# Supplementary Note: Sequence Variants of a Minibinder against a DUF1064 Domain-Containing Protein

The target is a DUF1064 domain-containing protein from *Nitrosococcus wardiae*. The binder is an 81-residue minibinder. Every structure and every binding effect described here is computed, not measured.

Target sequence: MNKTEKRYAQILEAKRKAGEIKDWKFESINLQLSKPDKAAKQKGTYYRTDFIVITDCIEIHEVKGGFIMEDADLKFKIAREMYPWFRFVMMQYKKGNWLRVR

Starting design: MSVYDRLFDLIDKLGDNLPPELYKSLLPIYRLSRAAGPDDPPYIVLREDILEDIIDLMLRIAEEYARDDRDDRDRDRDRDR

The two are predicted to dock like this:
Amino acid sequence: MNKTEKRYAQILEAKRKAGEIKDWKFESINLQLSKPDKAAKQKGTYYRTDFIVITDCIEIHEVKGGFIMEDADLKFKIAREMYPWFRFVMMQYKKGNWLRVR
Amino acid sequence: MSVYDRLFDLIDKLGDNLPPELYKSLLPIYRLSRAAGPDDPPYIVLREDILEDIIDLMLRIAEEYARDDRDDRDRDRDRDR
């Protein structure tokens, strides 16, 4: 867990104690984005999520402490489209502030 | 009994007693977390300890929701008679 993730975990735990969310877990769910293809000699691709957050549904939260790499943003968008029953949230920490950027 | 069997039993037994959006999130986890074979890995991979914690939480939520729903159903049934 990096520094930005530790900061967000502290926020989530405070929200859990206040009853604003039901629960949260760190690095708990991996989502397949592409299947393996033996004929093409391709391995499948998994997207490892930062947090799950339990509210009125199961939410996927990603946290960024700096620049959002284009490949990370693409993986997030693909996962959101493939798994639409989860609520996807991307949060960025800059200069002491948290901002939802997706 | 595996944690996945417990999750299935929870969904099957308590589906109507879960809030709808939570059920909609939970059911695909069960369906997509199982490999069809060695060359067809699961779409969703969860740690078993996380799944255990989710099951325990859902049981608590379902008990509260089921009590409220059962009370409403009994009241409606009496009125409809």
């Amino acid at each position: 867990m990096n520094k930005t993730e530790k900061r967000y975990a502290q926020i989530l735990e405070a929200k859990r104690k206040a009853g604003e969310i039901k629960d949260w877990k760190f690095e708990s769910i991996n989502l397949q984005l592409s299947k393996p293809d033996k004929a093409a000699k391709q391995k499948g691709t998994y997207y490892r999520t930062d947090f799950i957050v339990i509210t009125d549904c199961i939410e996927i939260h990603e946290v960024k402490g700096g620049f959002i790499m284009e490949d990370a943003d693409l993986k997030f968008k693909i996962a959101r489209e493939m798994y639409p029953w989860f609520r996807f949230v991307m949060m960025q920490y800059k200069k002491g502030n948290w901002l939802r950027v997706r | 009994m595996s944690v996945y069997d417990r999750l299935f039993d929870l969904i099957d037994k308590l589906g109507d007693n879960l809030p709808p959006e939570l059920y909609k999130s939970l059911l695909p986890i069960y369906r997509l977390s199982r490999a069809a074979g060695p060359d067809d890995p699961p779409y969703i991979v969860l740690r078993e300890d996380i799944l255990e914690d989710i099951i325990d939480l859902m049981l608590r939520i379902a008990e509260e929701y089921a009590r409220d729903d059962r009370d409403d159903r009994d009241r409606d049934r009496d009125r409809d008679r």

The starting design meets the target through its second helix, its third helix and the loop between them. On helix 2, L22 shares a backbone-backbone hydrogen bond with target D56, the S25 side chain hydrogen-bonds to the backbone of target I58 and W85, and P28, I29 and L32 cover target W85 and F86. In the loop, binder D39 and D40 form salt bridges with target K38 and K35. Y43 and V45 pair backbone to backbone with target Q32 and N30, while I44 sits among target I29, L31, Y83 and F86. On helix 3, I50, D53, L57 and I61 run along target K22, K25, S28 and I54, with D53 in a salt bridge to K25.

Each variant below carries three substitutions and is compared with the best design so far.

## 1. L22Q, S25Q, L46I

With L22Q and S25Q on helix 2 and L46I in the loop, the variant comes out ahead in the prediction and becomes the best design so far. Q22 rests against target D56, although the backbone hydrogen bond of L22 is no longer seen. Q25 keeps the side-chain hydrogen bonds of S25 to the backbone of I58 and W85 and adds contact with C57 and W85. I46 still touches target I29. A likely contributor is the longer glutamine at 25, which can hydrogen-bond and cover more surface at once.

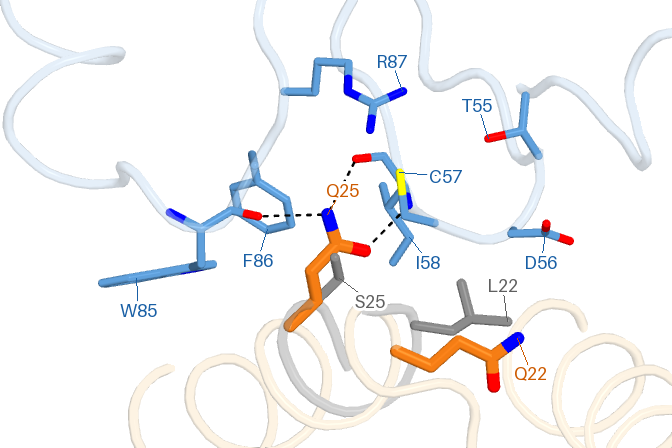
Binder substitutions S25Q and L22Q near target D56, C57, I58 and W85, with the old side chains in gray, the new ones in orange and the target's residues in blue. These views use one predicted model apiece and draw its polar contacts as dashes; the text goes by what most predictions agree on, which may be fewer bonds.

## 2. D40W, V45T, L57W

Substituting D40W and V45T in the loop and L57W on helix 3 gives a much poorer predicted binder, and the best design so far stands. D40 had only a marginal contact with target K35, and W40 has no lasting one. T45 keeps the backbone pairing with N30 but loses V45's contact with Y46. W57 still reaches I54 and adds I58, but leaves K22. The bulk of tryptophan may fit poorly at 57, though the three effects cannot be separated.

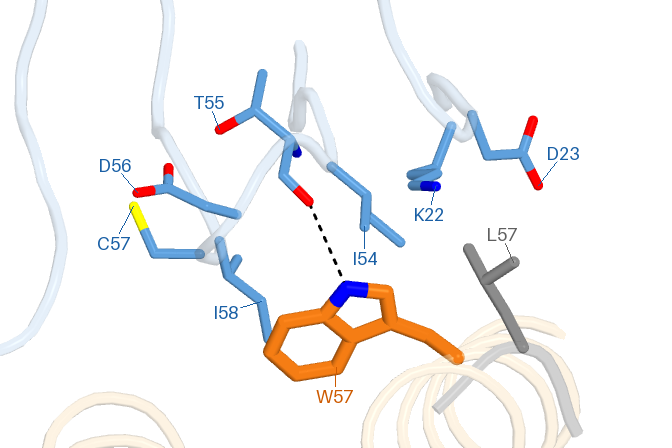
Binder substitution L57W near target K22, I54 and I58.

## 3. P28M, I29W, I54E

This variant combines P28M and I29W on helix 2 with I54E on helix 3, and it underperforms in silico by a wide margin; it is set aside. Before the change, P28 covers target W85, I29 covers F86, and I54 lies at the edge of I52, I54 and I58. Afterward the binder has no reliably predicted placement, so new contacts cannot be read. One plausible factor is I54E, which puts a charge beside three isoleucines.

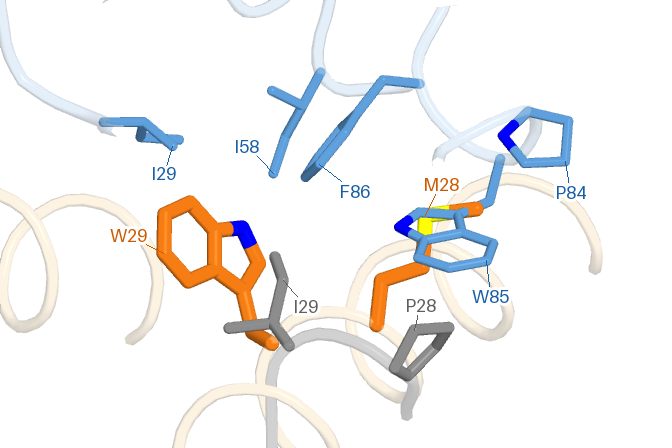
Binder substitutions P28M and I29W, laid onto the earlier design's pose, near target W85 and F86.

## 4. Q25Y, R47T, I50Y

Predicted affinity decreases sharply with Q25Y on helix 2, R47T in the loop and I50Y on helix 3, and the earlier design is kept. Q25 had held the backbone of target I58 and W85 through its side chain, I50 had lain against K25 and S28, and R47 had only grazed S28. The variant's position on the target is too uncertain to show what replaces them. Tyrosine at 25 is larger and lacks glutamine's amide, which may matter here.

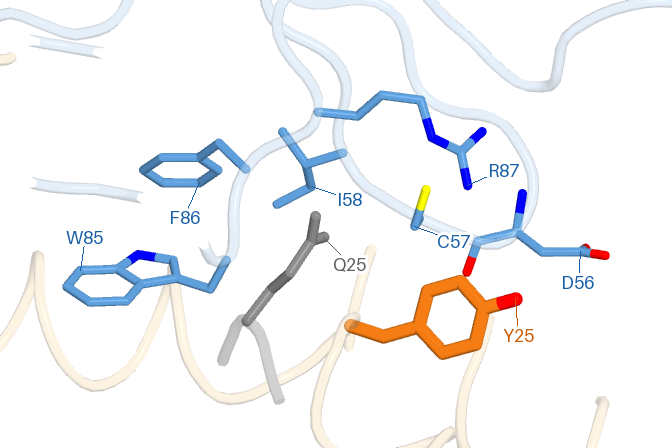
Binder substitution Q25Y, laid onto the earlier design's pose, near target C57, I58 and W85.

## 5. P42L, Y43F, L57Q

P42L and Y43F in the loop, joined by L57Q on helix 3, leave the variant far behind in the prediction, so nothing is carried forward. P42 had a backbone hydrogen bond to target Y46. Y43 paired with Q32 and Y83 through its backbone and reached Q32 and K35 with its side chain. L57 touched K22 and I54. No dependable arrangement is predicted for the variant. Polar Q57 is probably less suited than leucine to the contact with I54, but the loop changes may share the blame.

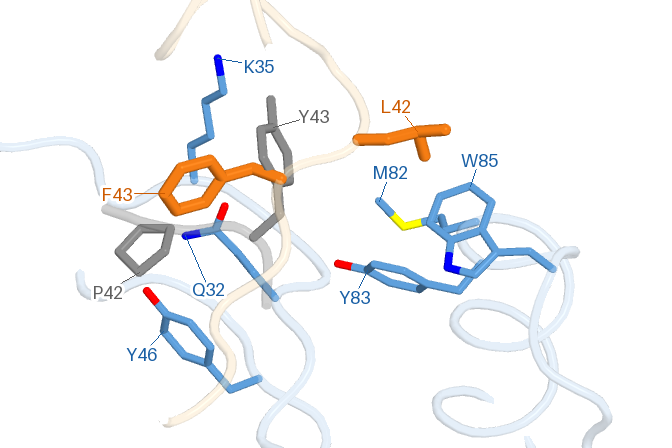
Binder substitutions Y43F and P42L near target Q32, K35, Y46 and Y83.

## 6. Q22E, L32W, E64Q

Q22E and L32W on helix 2, with E64Q on helix 3, make a far poorer predicted binder, and the best design so far is unchanged. Q22 lies against target D56, L32 against W85, and E64 only brushes K22. The model does not place this variant with confidence. An inferred cause is charge: E22 would bring a second negative group close to D56. The larger W32 could also contribute.

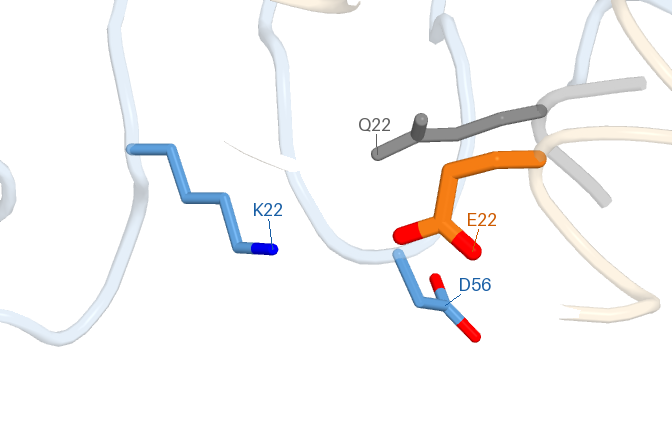
Binder substitution Q22E near target D56 and K22.

## 7. Q25Y, V45L, E64W

Q25Y on helix 2 appears again, now with V45L in the loop and E64W on helix 3, and the variant strongly underperforms in silico. It is not adopted. Q25's contacts with target C57, I58 and W85 and V45's with N30 and Y46 can no longer be traced, because the predicted placement is unreliable. Q25Y has now accompanied two large losses with different partners, which makes it a suspect without isolating it.

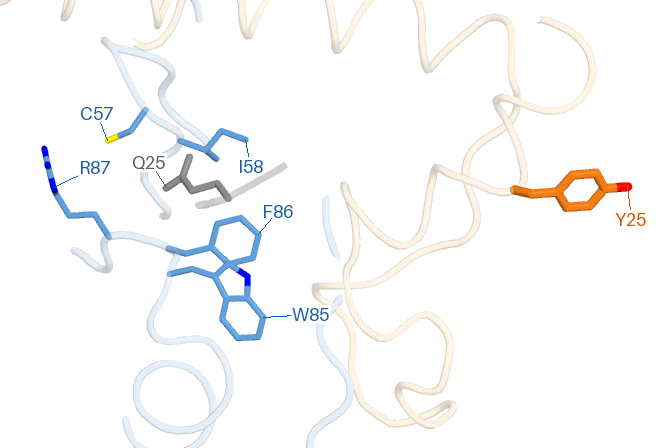
Binder substitution Q25Y, laid onto the earlier design's pose, near target C57, I58, W85 and F86.

## 8. P28M, V45D, M58F

P28M returns on helix 2, this time with V45D in the loop and M58F on helix 3; predicted affinity increases, and all three are carried forward. M28 still covers target W85. D45 retains the backbone pairing with N30 and now touches N30 instead of Y46, while F58 stays on I58. Elsewhere, binder E21 gains a salt bridge with R87 and contact with C57. Polar D45 plausibly suits N30 better than valine. Since P28M is tolerated here, I29W or I54E more likely explains the earlier failure of variant 3.

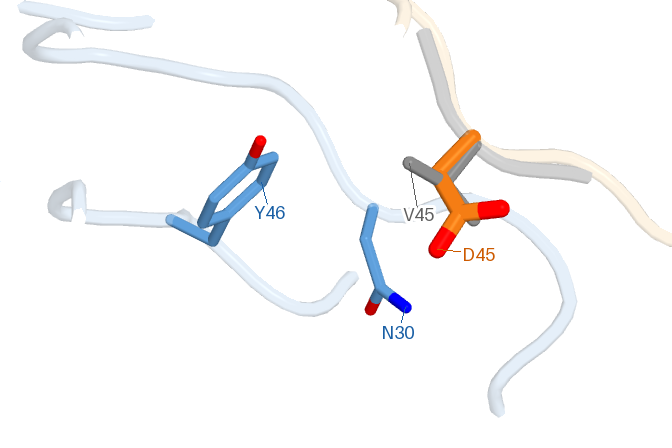
Binder substitution V45D near target N30 and Y46.

## 9. E21D, Y43H, D45S

E21D on helix 2 with Y43H and D45S in the loop comes out far behind in the prediction, so the best design so far remains. D21 holds neither the salt bridge with target R87 nor the contact with C57, which E21 had. H43 keeps its backbone bonds to Q32 and Y83 but loses the side-chain contacts with Q32 and K35. S45 keeps only the backbone pairing with N30. Aspartate's shorter side chain probably explains the lost reach to R87.

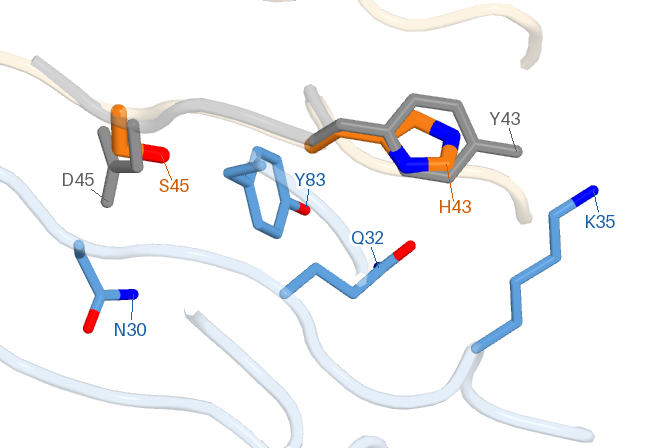
Binder substitutions Y43H and D45S near target N30, Q32, K35 and Y83.

## 10. Q25M, M28I, Y43N

The substitutions Q25M and M28I on helix 2 and Y43N in the loop yield a much poorer predicted binder, which is dropped. M25 still covers target C57 and I58 but cannot replace Q25's side-chain hydrogen bonds to the backbone of I58 and W85. I28 stays on W85. N43 keeps the backbone bonds and hydrogen-bonds to Q32, yet leaves K35. E21 also loses R87. The missing amide at 25 is a reasonable partial explanation.

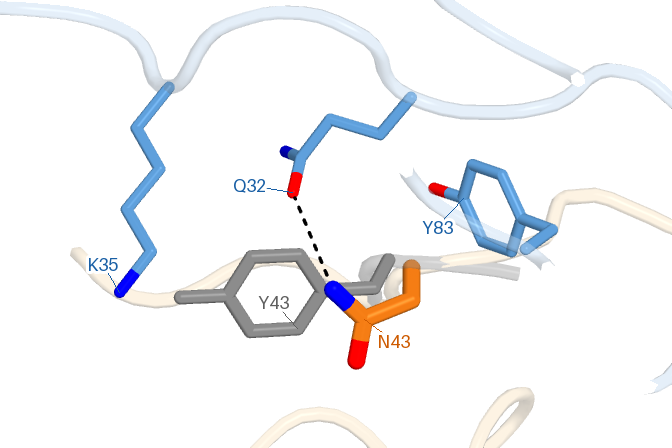
Binder substitution Y43N near target Q32, K35 and Y83.

## 11. D45Y, I46F, R60Q

D45Y and I46F in the loop, plus R60Q on helix 3, produce a variant that underperforms in silico, though less severely than many others; the best design so far is retained. Y45 keeps the backbone pairing with target N30 but not D45's side-chain contact. F46 still meets I29, and Q60 newly touches K22. Binder E21 leaves C57, and Y43 leaves K35. Replacing compact, charged aspartate with bulky tyrosine beside N30 may cost more than the new contact returns.

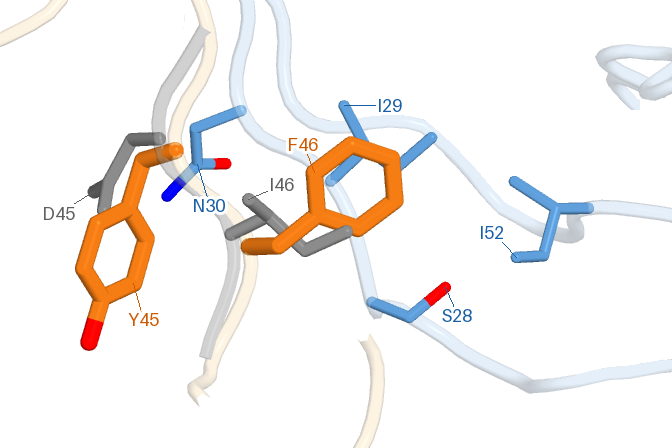
Binder substitutions D45Y and I46F near target I29 and N30.

## 12. K24R, Y43A, L57I

Taken together, K24R on helix 2, Y43A in the loop and L57I on helix 3 outperform the previous best in silico and replace it. R24 settles against target W85, which K24 only grazed. A43 gives up the tyrosine's contacts with Q32 and K35 but keeps both backbone bonds, to Q32 and Y83. I57 touches K22 and D23 as well as I54, and D45 gains a hydrogen bond to N30. The inference is that position 43 serves mainly through its backbone, so a small side chain can suffice.

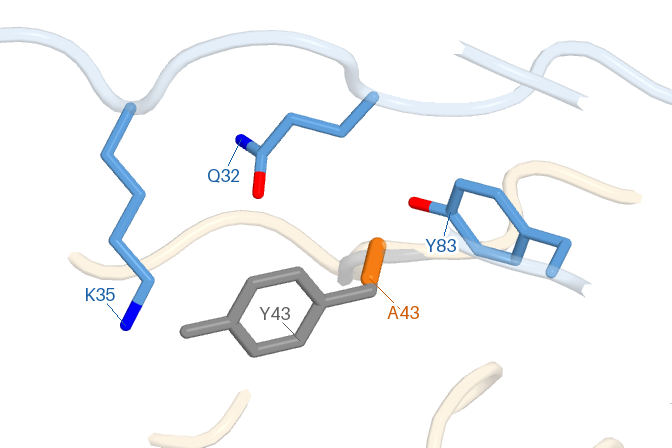
Binder substitution Y43A near target Q32, K35 and Y83.

## 13. M28R, A43G, E64R

M28R on helix 2, A43G in the loop and E64R on helix 3 bring a large drop in predicted affinity, and none is kept. R28 still covers target W85, G43 still makes backbone bonds to Q32 and Y83, and R64 only skims K22. The surrounding loop changes more: D39 loses its salt bridge with K38, P41 leaves P36, and P42 trades its bond to Y46 for contact with M82. Glycine's added flexibility may have loosened the loop.

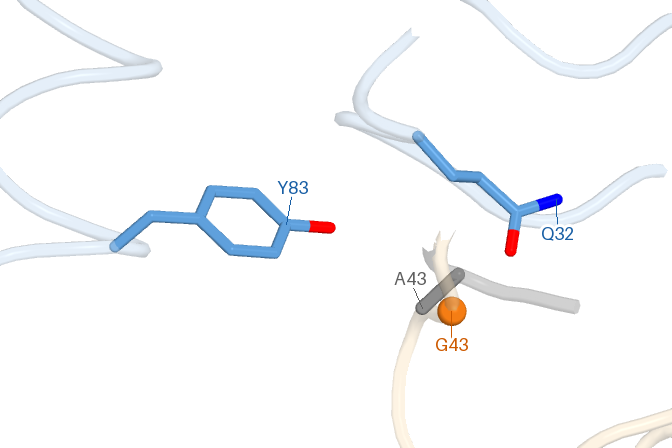
Binder substitution A43G near target Q32 and Y83.

## 14. I29V, P42I, I46T

With I29V on helix 2 and P42I and I46T in the loop, the variant is a far poorer predicted binder, and the best design so far holds. The binder shifts on the target. V29 no longer reaches F86, and T46 no longer reaches I29. I42 loses the backbone bond to Y46 but touches Y83 and W85. The smaller V29 and more polar T46 likely weaken the greasy contacts, which the gains at 42 do not offset.

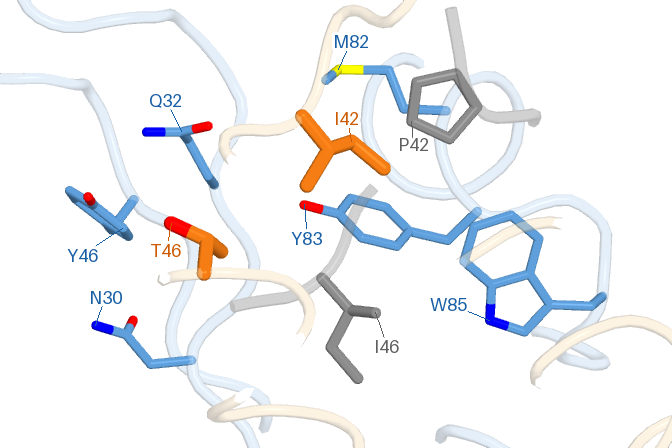
Binder substitutions P42I and I46T, with the old binder laid onto the new pose, near target Y46, Y83 and W85.

## 15. R24Y, D40S, A43L

R24Y on helix 2, together with D40S and A43L in the loop, leaves predicted affinity essentially unchanged, so the best design so far is not replaced. Y24 covers target W85 as R24 did. S40 loses the salt bridge with K35, and L43 keeps the backbone bonds to Q32 and Y83. The hydrogen bonds from P42 to Y46 and from D45 to N30 also disappear. That these losses carry no net cost suggests they are not essential, unless another change compensates.

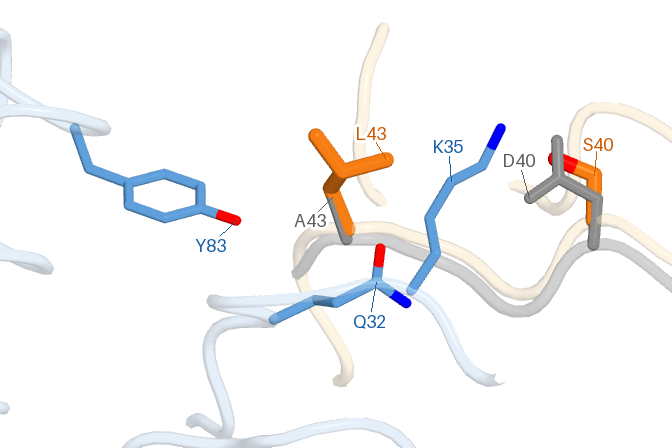
Binder substitutions A43L and D40S near target Q32, K35 and Y83.

## 16. I29Y, A43E, I61L

I29Y on helix 2, A43E in the loop and I61L on helix 3 come out far behind in the prediction and are discarded. I29 had covered target F86, A43 had paired with Q32 and Y83 through its backbone, and I61 had rested on K22. The variant has no trustworthy predicted position, so its contacts give no explanation. The extra size of Y29 is one possible cause, as every replacement tried at 29 has accompanied a large loss.

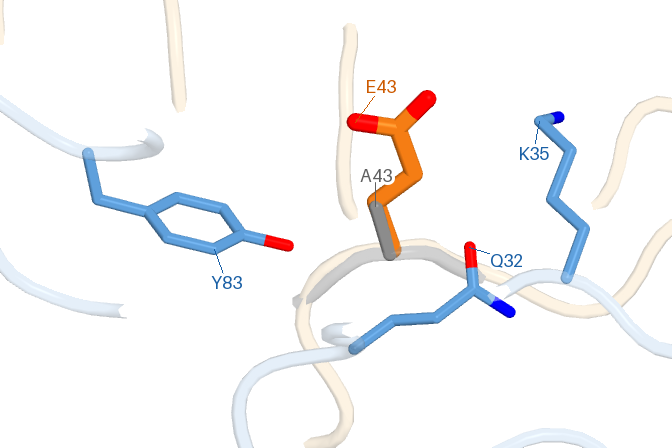
Binder substitution A43E near target Q32, K35 and Y83.

## 17. P41R, D53E, I57V

P41R in the loop with D53E and I57V on helix 3 performs on a par with the best design so far, which therefore stays in place. R41 leaves target P36 and bonds to Y46 through its backbone. E53 keeps the salt bridge with K25, despite the like charge of nearby D23. V57 still covers K22 and I54. The close match in charge at 53 and in greasy character at 57 probably accounts for the small effect.

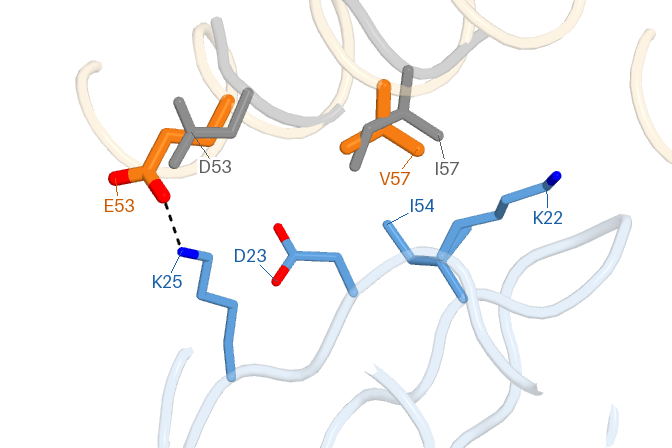
Binder substitutions I57V and D53E near target K22, D23, K25 and I54.

## The overall best design

The best design overall is the one reached with variant 12. It carries L22Q, K24R, S25Q, P28M, Y43A, V45D, L46I, L57I and M58F, and is a far better predicted binder than the starting design.

Final design: MSVYDRLFDLIDKLGDNLPPEQYRQLLMIYRLSRAAGPDDPPAIDIREDILEDIIDIFLRIAEEYARDDRDDRDRDRDRDR

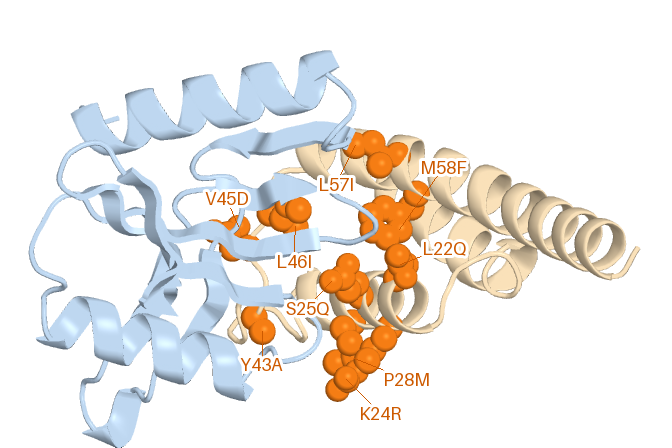
The whole final complex, with the target in pale blue, the binder in pale orange and the side chains that differ from the start as orange spheres.

## What this target wants from a binder

The predictions favor a helix that covers target W85 and F86 while hydrogen-bonding beside them. Position 25 is best filled by glutamine; tyrosine and methionine there came only with large losses. Position 29 favors isoleucine, since tryptophan, valine and tyrosine all accompanied failures. Position 28 accepts methionine, and 24 accepts arginine or tyrosine against W85. Glutamate at 21 is worth keeping for R87.

In the loop, backbone pairing with N30, Q32 and Y83 matters, but does not guarantee success: several poor variants retain it. Alanine or leucine serves at 43, aspartate is the best choice seen at 45, and isoleucine at 46 suits I29 better than threonine or phenylalanine appears to. The salt bridge from D40 to K35 seems dispensable.

On the third helix, an acid at 53 answers K25, and isoleucine or valine at 57 suits K22 and I54; tryptophan and glutamine there are best avoided. Phenylalanine works at 58. Because substitutions were always tested in threes, these preferences are leads rather than isolated effects.